Client: The target is the bacterial plasmid maintenance system killer protein: MIRSIRHKALRAYWIEGRTRGLNAEWLTRSAVILDALDSAVSPEDMDIPGLRFHRLKREMADRFSVRLTGNWRVTFAWSEQDAIDIDIEDYH

The starting antibody Fv, numbered sequentially along its heavy (H:) and light (L:) chains, is: VH: EVQLVQSGAEVKKPGESLKISCKGSGYTFTSRPIGWVRQMPGKGLEWMGYIDPRDSETRYSEKFKVQVTISADKSISTAYLQWSSLKASDTAMYYCARVHFLSEDVILLSVWGQGTLVTVSS VL: DIVMTQTPLSLSVTPGQPASISCRSSQSLLHKYGLNALHWYLQKPGQSPQLLIYEASDRRSGVPDRFSGSGSGTDFTLKISRVEAEDVGVYYCMQGLDGLATFGQGTKVEIK

This is the structural model for those sequences.
Amino acid sequence: MIRSIRHKALRAYWIEGRTRGLNAEWLTRSAVILDALDSAVSPEDMDIPGLRFHRLKREMADRFSVRLTGNWRVTFAWSEQDAIDIDIEDYH
Amino acid sequence: EVQLVQSGAEVKKPGESLKISCKGSGYTFTSRPIGWVRQMPGKGLEWMGYIDPRDSETRYSEKFKVQVTISADKSISTAYLQWSSLKASDTAMYYCARVHFLSEDVILLSVWGQGTLVTVSS
Amino acid sequence: DIVMTQTPLSLSVTPGQPASISCRSSQSLLHKYGLNALHWYLQKPGQSPQLLIYEASDRRSGVPDRFSGSGSGTDFTLKISRVEAEDVGVYYCMQGLDGLATFGQGTKVEIK
């Protein structure tokens, strides 16, 4: 279950379906990723073909990543059965 | 469309038991807790508590902890509020609401049921 | 236990005039990411409560822009820039911190 979303525009989308503030290119993929995160009971449930699931490194080793589009990622942490601190990040 | 549909109005006598229902539709029922809110006649809103339908974990406000039982049957997407022995002071409107987590334990009541009026009188 | 205090408890407004409702919390409602766990609901006569504003200032889609929320920590305000007949009802603030909710007492808004 999703327990917290750090990214404000993504959180508003999750709460009420507001698309303002999200890149239109992200909308379809964000919906898929959020639905998967909400149904997941462990971070490994996000190891879905095409999402490029992996654990992040170093100071972020307690976080995970899936591909959004291009250089953009949805990142998140995990607590028990819940996805927490969900964010959208540009990675290089 | 997300909807919460509650069972119909009830007229009861003191000492009787009662179980009222809240059926969720338009979303994955186990993805969100269902909470209950009491509104006594002419009074404000009072939070009663919620249930997480995944594991049936409940959290009650201290005032209601021993007065009611909150339960759910996820196989039929339904939450329940139950009294073992009604009192006249239980006369109120009861709303169910879908709970969103904004941050870990921070909650928002996003969608409300239509309410169930419970009248307990001699 | 967090105590929520609304003022005023009743407000009679001439149509087209502004209205302001205060909500005070006994504890700070400021949470991580700058999130205030404070929400505003309207219960119109004979209806269920409905969400107007969440996180102190974020207006729900479909709520008219004459409604605005402000404040942080312990002091919050709901403003209606021009009250209309459809705005009558009881307004509640609610704190949602720590998996528990507490409503304010409600503010009944009536047309003059």
């Amino acid at each position: 279950m999703i327990r917290s979303i750090r990214h404000k525009a993504l959180r508003a989308y999750w709460i009420e379906g507001r698309t303002r503030g999200l890149n239109a290119e992200w909308l379809t993929r964000s919906a898929v990723i959020l639905d998967a995160l909400d149904s997941a009971v462990s971070p490994e449930d996000m190891d879905i073909p095409g999402l490029r699931f992996h654990r992040l490194k170093r100071e972020m080793a307690d976080r995970f990543s899936v591909r959004l589009t291009g250089n953009w990622r949805v990142t998140f942490a995990w607590s028990e059965q819940d996805a927490i601190d969900i964010d959208i990040e540009d990675y290089h | 469309e997300v909807q919460l549909v509650q069972s119909g109005a009830e007229v009861k006598k003191p000492g009787e038991s009662l179980k009222i229902s809240c059926k969720g539709s338009g979303y994955t029922f186990t993805s969100r807790p269902i909470g209950w809110v009491r509104q006594m006649p002419g009074k404000g809103l009072e939070w009663m508590g919620y249930i997480d339908p995944r594991d049936s974990e409940t959290r009650y406000s201290e005032k209601f902890k021993v007065q009611v039982t909150i339960s759910a049957d996820k196989s039929i997407s339904t939450a329940y509020l139950q009294w073992s022995s009604l009192k006249a002071s239980d006369t109120a409107m009861y709303y169910c609401a879908r709970v969103h987590f904004l941050s870990e334990d921070v909650i928002l009541l996003s969608v409300w049921g239509q309410g169930t009026l419970v009248t307990v009188s001699s | 236990d967090i105590v929520m205090t609304q003022t005023p408890l009743s407000l009679s407004v001439t149509p087209g005039q502004p209205a302001s409702i205060s909500c005070r919390s006994s504890q700070s409602l400021l949470h991580k990411y700058g999130l205030n766990a404070l929400h505003w609901y309207l219960q119109k006569p004979g209806q269920s409560p409905q969400l107007l504003i969440y996180e102190a200032s974020d207006r729900r889609s479909g709520v008219p822009d004459r409604f605005s929320g402000s404040g942080s920590g312990t002091d919050f305000t709901l403003k209606i820039s021009r009250v209309e007949a459809e705005d009558v009802g009881v307004y509640y603030c609610m704190q949602g911190l720590d998996g528990l909710a507490t409503f304010g007492q409600g503010t009944k808004v009536e047309i003059k």

Consultant: All structures and binding effects here are model predictions, with nothing measured.

Client: What does H:Glu104→Ile/L:Asp58→His do?

Consultant: It is predicted to diminish binding against the starting design, our reference. H:Glu104 hydrogen-bonds through its backbone to target Arg3, and L:Asp58 forms a salt bridge with target Arg18. Losing that bridge may matter, but the candidate cannot be placed reliably, so its contacts are unknown.

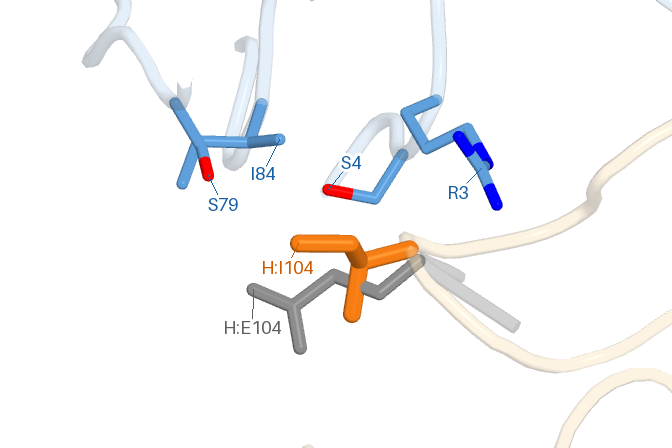
H:Glu104→Ile overlaid on the reference pose, with the old side chain gray, the new one orange, and target Arg3, Ser4, Ser79 and Ile84 blue. Each close-up shows one of several predicted models, with close polar atoms joined by dashes; only those that persist from model to model count as bonds in the text.

Client: And L:Tyr33→Asn/L:Tyr54→Asn?

Consultant: Predicted binding is greatly reduced. L:Tyr33 lies against target Arg6 and hydrogen-bonds to Asp85, while framework residue L:Tyr54 covers target Ile15 and Glu16, bonding to the latter. Asparagine probably lacks the reach and surface of these rings, though the new arrangement is uncertain.

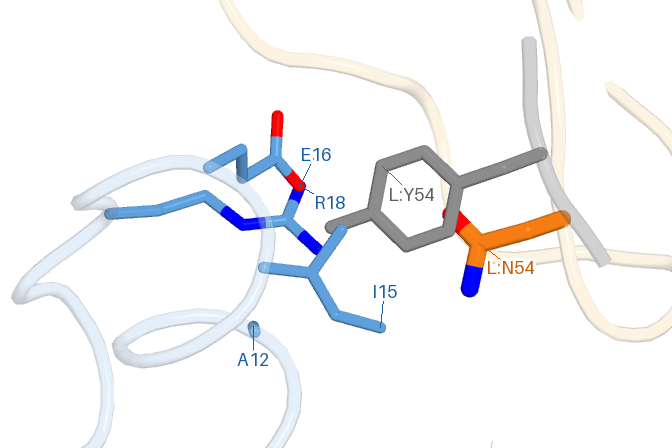
L:Tyr54→Asn with target Ala12, Ile15, Glu16 and Arg18.

Client: What about H:Ser31→Asn?

Consultant: Predicted binding is essentially unchanged. This CDR-H1 serine only grazes target Met1 and Asp38. Asparagine rests against Asp38 and hydrogen-bonds to it, but H:Arg54 loses contact with target Met1, perhaps cancelling the gain. Serine stays.

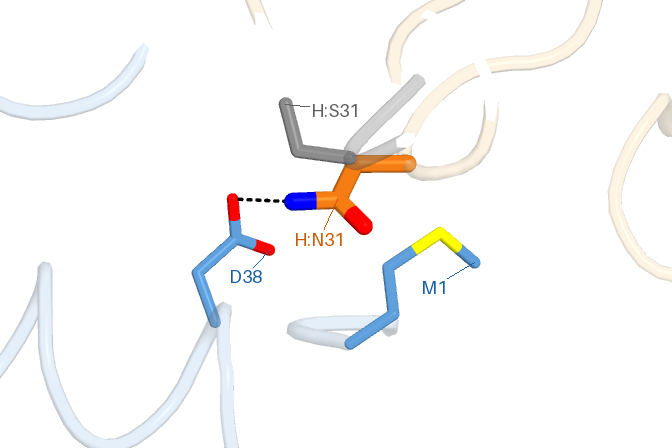
H:Ser31→Asn with target Met1 and Asp38.

Client: How does H:His100→Asn/H:Ser110→Asp fare?

Consultant: The predicted effect is neutral, so neither is kept. In CDR-H3, the contact between H:His100 and target Ile15 fades with asparagine, while position 110 goes from no steady contact to brushing Ile15. That histidine contact seems dispensable here.

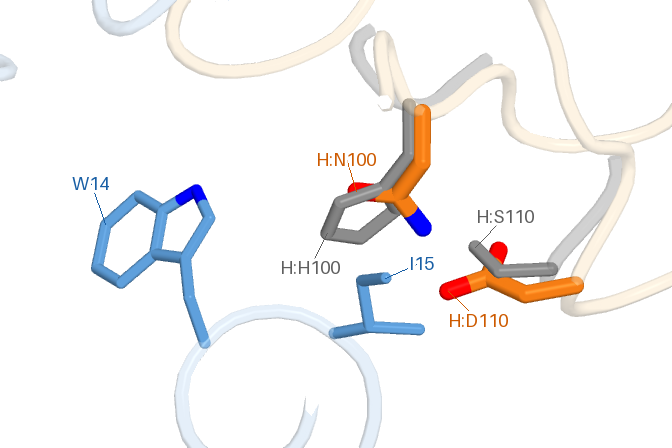
H:His100→Asn/H:Ser110→Asp with target Trp14 and Ile15.

Client: And H:Ser31→Thr/H:Ser110→Leu?

Consultant: The modelled interface improves, and this candidate becomes the reference. Where the serines offered little, threonine sits against target Asp38 and leucine against target Ile15. H:His100, H:Leu108 and L:Tyr54 give up their Ile15 contacts. Leucine suits that nonpolar side chain, but either substitution could be responsible.

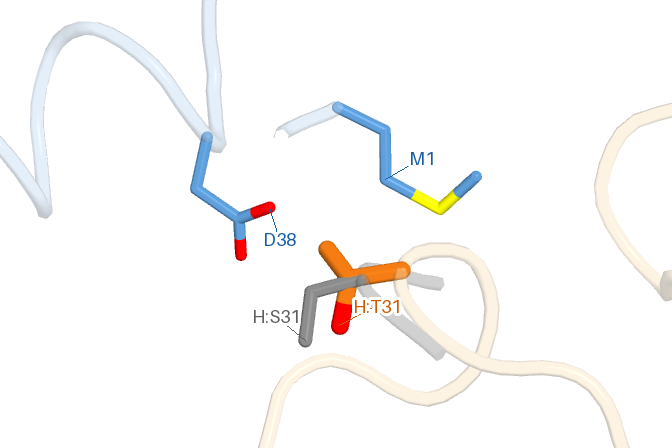
H:Ser31→Thr with target Met1 and Asp38.

Client: What follows from H:Glu104→Ile/H:Leu110→Arg?

Consultant: The predicted effect is strongly negative, with no dependable pose. Arginine puts a charge where leucine met target Ile15, and branched isoleucine may disturb the backbone pairing with target Arg3. Both candidates containing H:Ile104 lose ground, but neither isolates it.

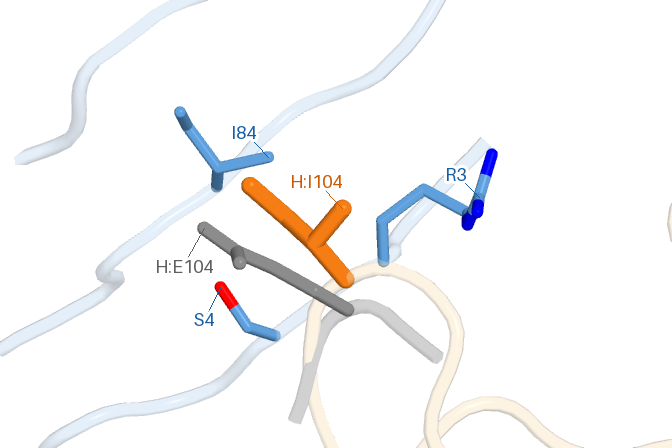
H:Glu104→Ile with target Arg3, Ser4 and Ile84.

Client: And H:Leu102→Arg alone?

Consultant: It is predicted to diminish binding sharply. This CDR-H3 leucine leans on target Ile15. Arginine's contacts are unresolved, but a long cation plausibly fits poorly beside that nonpolar residue and near target Arg3 and Arg11.

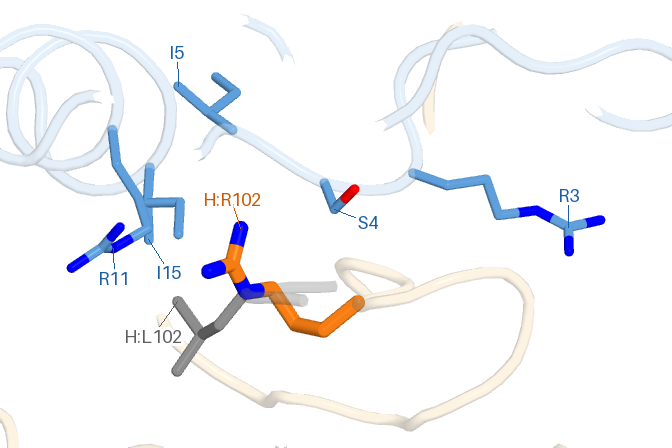
H:Leu102→Arg with target Arg3, Ser4, Ile5, Arg11 and Ile15.

Client: What about H:Phe101→Tyr?

Consultant: Predicted binding is improved, and tyrosine joins the reference. Both rings lie against target Met1 and Arg3, and H:Glu104 now also nestles against Arg3. The added hydroxyl shows no hydrogen bond, so the benefit may come from subtly better seating of the loop.

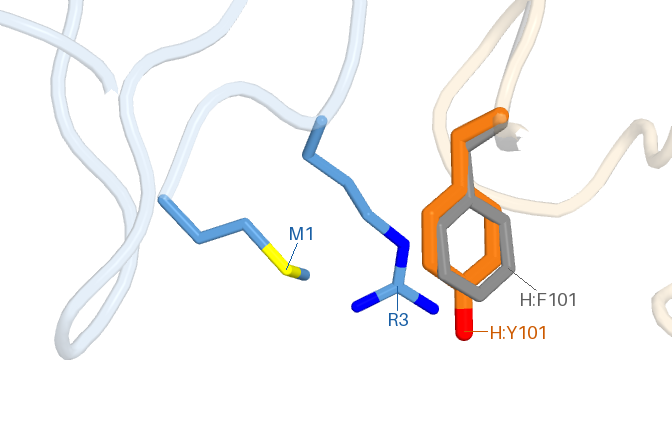
H:Phe101→Tyr with target Met1 and Arg3.

Client: How about H:Asp105→Trp/L:Ser61→Glu?

Consultant: The modelled interface deteriorates. Tryptophan still touches target Arg3 but forfeits aspartate's salt bridge to it. In CDR-L2, glutamate keeps the backbone hydrogen bond to target Glu16, yet replaces serine's side-chain bond with a close pairing of negative charges. A new salt bridge to target Arg20 apparently cannot compensate.

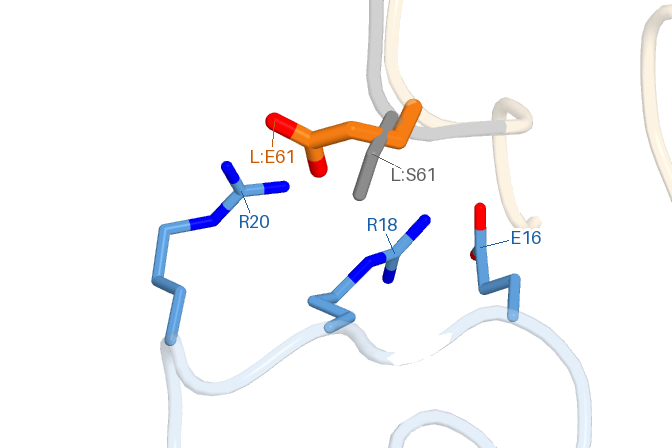
L:Ser61→Glu with target Glu16, Arg18 and Arg20.

Client: And H:Arg54→Glu/H:Tyr101→Arg?

Consultant: Predicted binding is severely reduced, and the placement becomes unreliable. H:Arg54 in CDR-H2 sits near target Arg3 but bridges to Asp82, which glutamate would probably repel. At 101, a positive charge replaces the ring lying on target Met1 and Arg3, another likely mismatch.

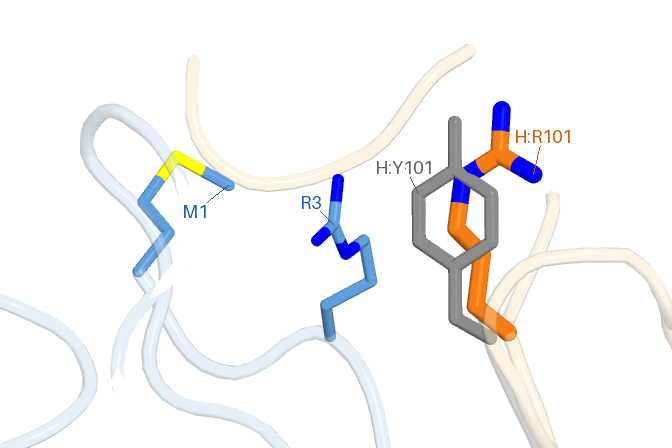
H:Tyr101→Arg with target Met1 and Arg3.

Client: What does H:Arg32→Tyr/L:Glu55→Gln do?

Consultant: Its predicted effect is strongly negative. In the reference, H:Arg32 touches target Trp14 and pairs with Asp38, while L:Glu55 pairs with target Arg11. No trustworthy structure emerges, but neither neutral replacement could maintain a salt bridge.

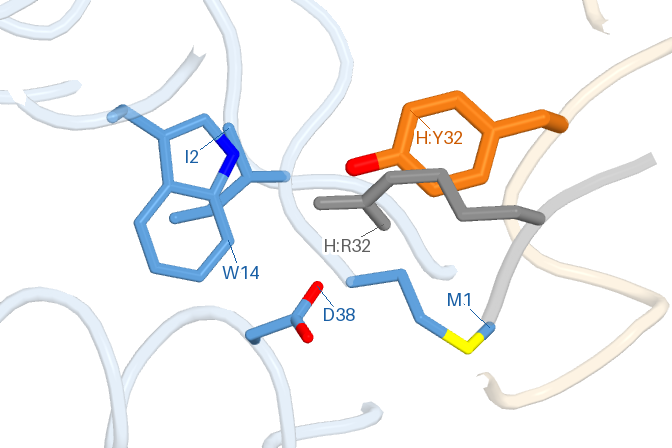
H:Arg32→Tyr with target Met1, Ile2, Trp14 and Asp38.

Client: And H:Thr31→Asn/H:Leu102→Gly?

Consultant: The pair is predicted to boost binding, and both enter the reference. Where threonine simply rested on target Asp38, asparagine hydrogen-bonds to its side chain and backbone and touches target Met1. Glycine trades leucine's contact with target Ile15 for a backbone-to-backbone hydrogen bond with Ile5, perhaps because the loop can approach more closely.

The neighbours adjust too. H:His100 bonds to the backbone of target Trp14, H:Leu108 regains Ile15, H:Leu110 shifts from Ile15 to Glu16, and H:Glu104 loses part of its hydrogen bonding to Arg3. H:Asn31 was neutral earlier, but in another background, so the credit cannot be divided.

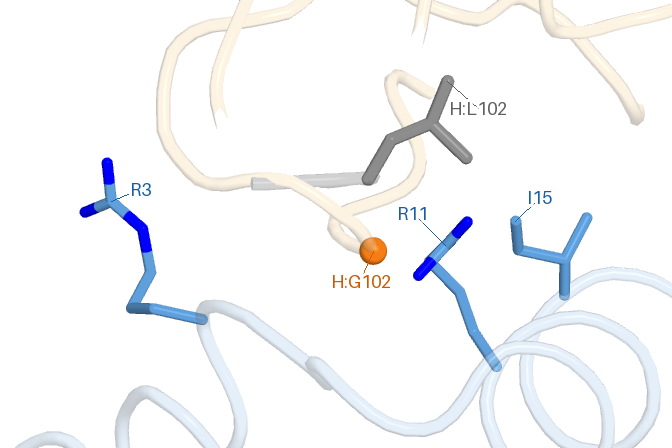
H:Leu102→Gly with target Arg3, Arg11 and Ile15.

Client: What about H:Leu108→Arg/L:Asp58→Ser?

Consultant: Predicted binding is greatly reduced. H:Leu108 contacts target Ile15, and L:Asp58 now bridges to target Lys8 and Arg18. Adding charge at the nonpolar contact and removing it from the ionic one could both hurt, though the resulting geometry is unclear.

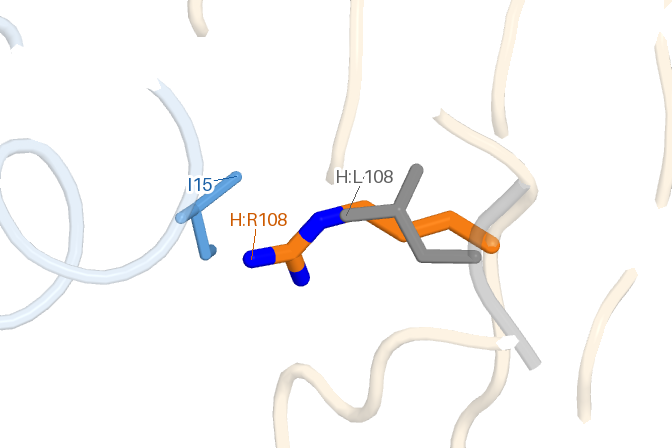
H:Leu108→Arg overlaid on the reference pose, with target Ile15.

Client: And H:Ser103→Tyr/H:Leu108→Asn?

Consultant: This is predicted to diminish binding steeply, leaving no credible pose. H:Ser103 only skims target Arg3 and Ser4, so tyrosine might crowd that spot. Polar asparagine is also probably a poor substitute for leucine against target Ile15.

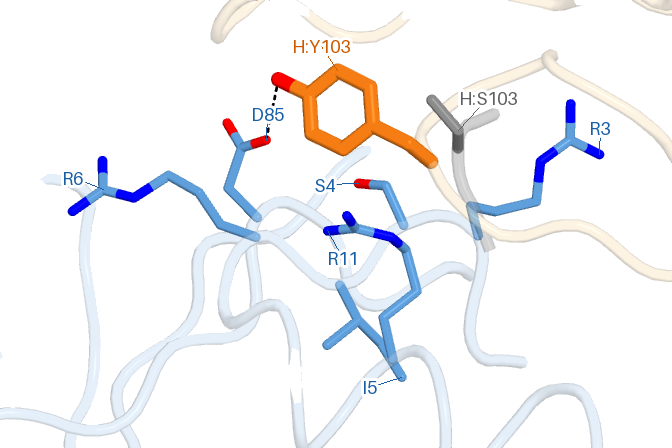
H:Ser103→Tyr with target Arg3, Ser4, Ile5, Arg6, Arg11 and Asp85.

Client: How does H:Arg32→Phe/H:His100→Val fare?

Consultant: The modelled interface deteriorates badly. Phenylalanine meets target Trp14 but loses the salt bridge to Asp38. Valine keeps target Ile15 but drops histidine's contact and hydrogen bond with Trp14. The links from H:Arg54 to target Asp82 and H:Gly102 to target Ile5 also vanish, seemingly outweighing new contacts with target Ser39, Arg11 and Arg18.

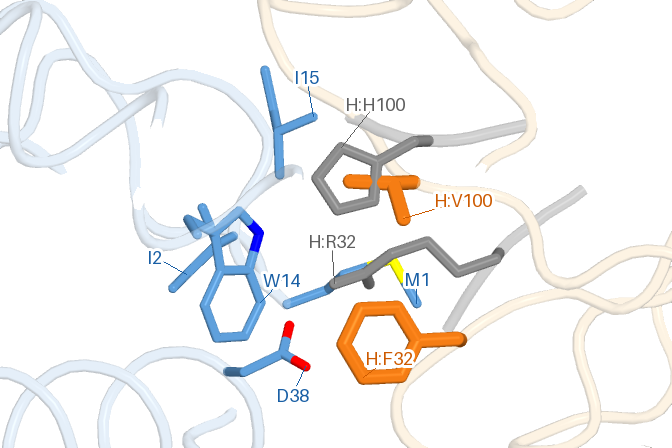
H:Arg32→Phe/H:His100→Val with target Met1, Ile2, Trp14, Ile15 and Asp38.

Client: What about H:Arg32→Lys?

Consultant: The predicted effect is negative. Lysine preserves the salt bridge to target Asp38, yet H:His100 and H:Gly102 lose their hydrogen bonds to the target backbone, and H:Tyr101 leaves target Met1. Charge alone appears insufficient, and arginine's flat guanidinium group may help position CDR-H3.

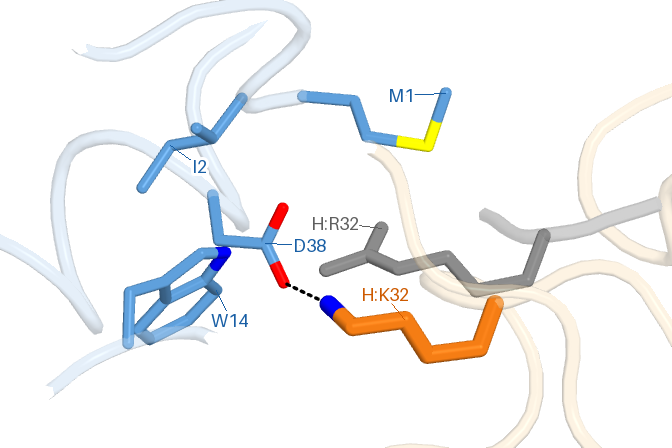
H:Arg32→Lys with target Met1, Ile2, Trp14 and Asp38.

Client: And L:Leu35→Val?

Consultant: Predicted binding is about the same, so leucine stays. Either side chain at this CDR-L1 position makes only glancing contact with target Arg11, which probably leaves little to gain or lose.

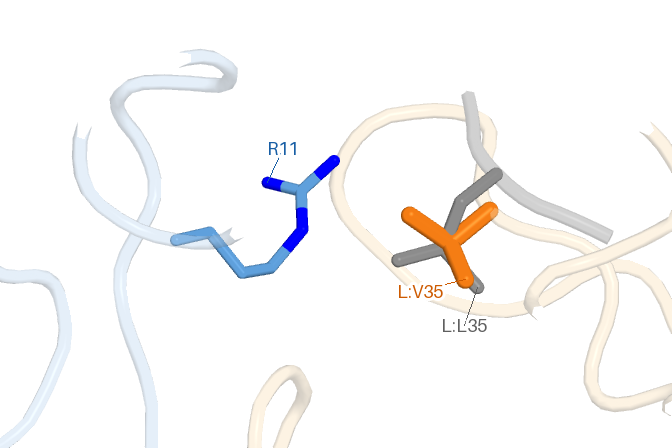
L:Leu35→Val with target Arg11.

Client: Which design comes out best?

Consultant: The one carrying H:Ser31→Asn/H:Phe101→Tyr/H:Leu102→Gly/H:Ser110→Leu. Its predicted binding is greatly improved over the start, with moderate confidence in the modelled interface. Its sequence is: VH: EVQLVQSGAEVKKPGESLKISCKGSGYTFTNRPIGWVRQMPGKGLEWMGYIDPRDSETRYSEKFKVQVTISADKSISTAYLQWSSLKASDTAMYYCARVHYGSEDVILLLVWGQGTLVTVSS VL: DIVMTQTPLSLSVTPGQPASISCRSSQSLLHKYGLNALHWYLQKPGQSPQLLIYEASDRRSGVPDRFSGSGSGTDFTLKISRVEAEDVGVYYCMQGLDGLATFGQGTKVEIK

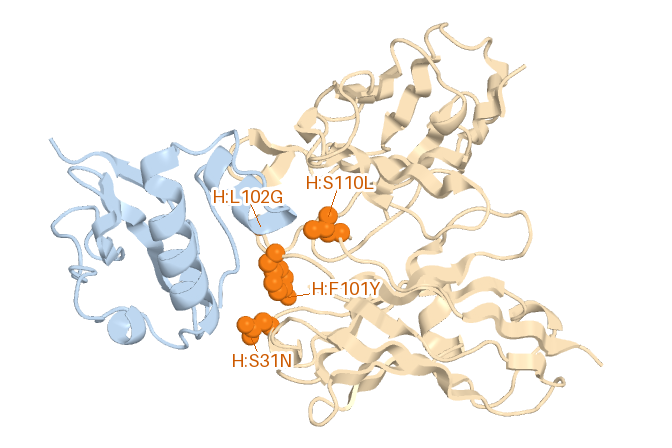
The final complex, with the target pale blue, the binder pale orange and the substituted side chains as orange spheres.

Client: So what does this target want from a binder?

Consultant: The predictions favor a CDR-H3 that pairs its backbone with target Arg3 and Ile5, through H:Glu104 and a small H:Gly102. They prefer tyrosine at H:101 over target Met1 and Arg3, with H:His100, H:Leu108 and H:Leu110 covering the target's helical stretch from Trp14 to Glu16.

Around that core, they favor complementary charges: H:Arg32 for target Asp38, H:Arg54 for Asp82, H:Asp105 for Arg3, L:Glu55 for Arg11, and L:Asp58 for Lys8 and Arg18. H:Asn31, L:Tyr33, L:Tyr54 and L:Ser61 supply hydrogen bonds.

The clearest things to avoid are arginine at H:102 and replacing H:Arg32, even with lysine. Paired substitutions also argue, less specifically, against charged or polar residues at H:108, arginine at H:101 or H:110, bulk at H:103, isoleucine at H:104, shrinking the light-chain tyrosines and removing salt bridges.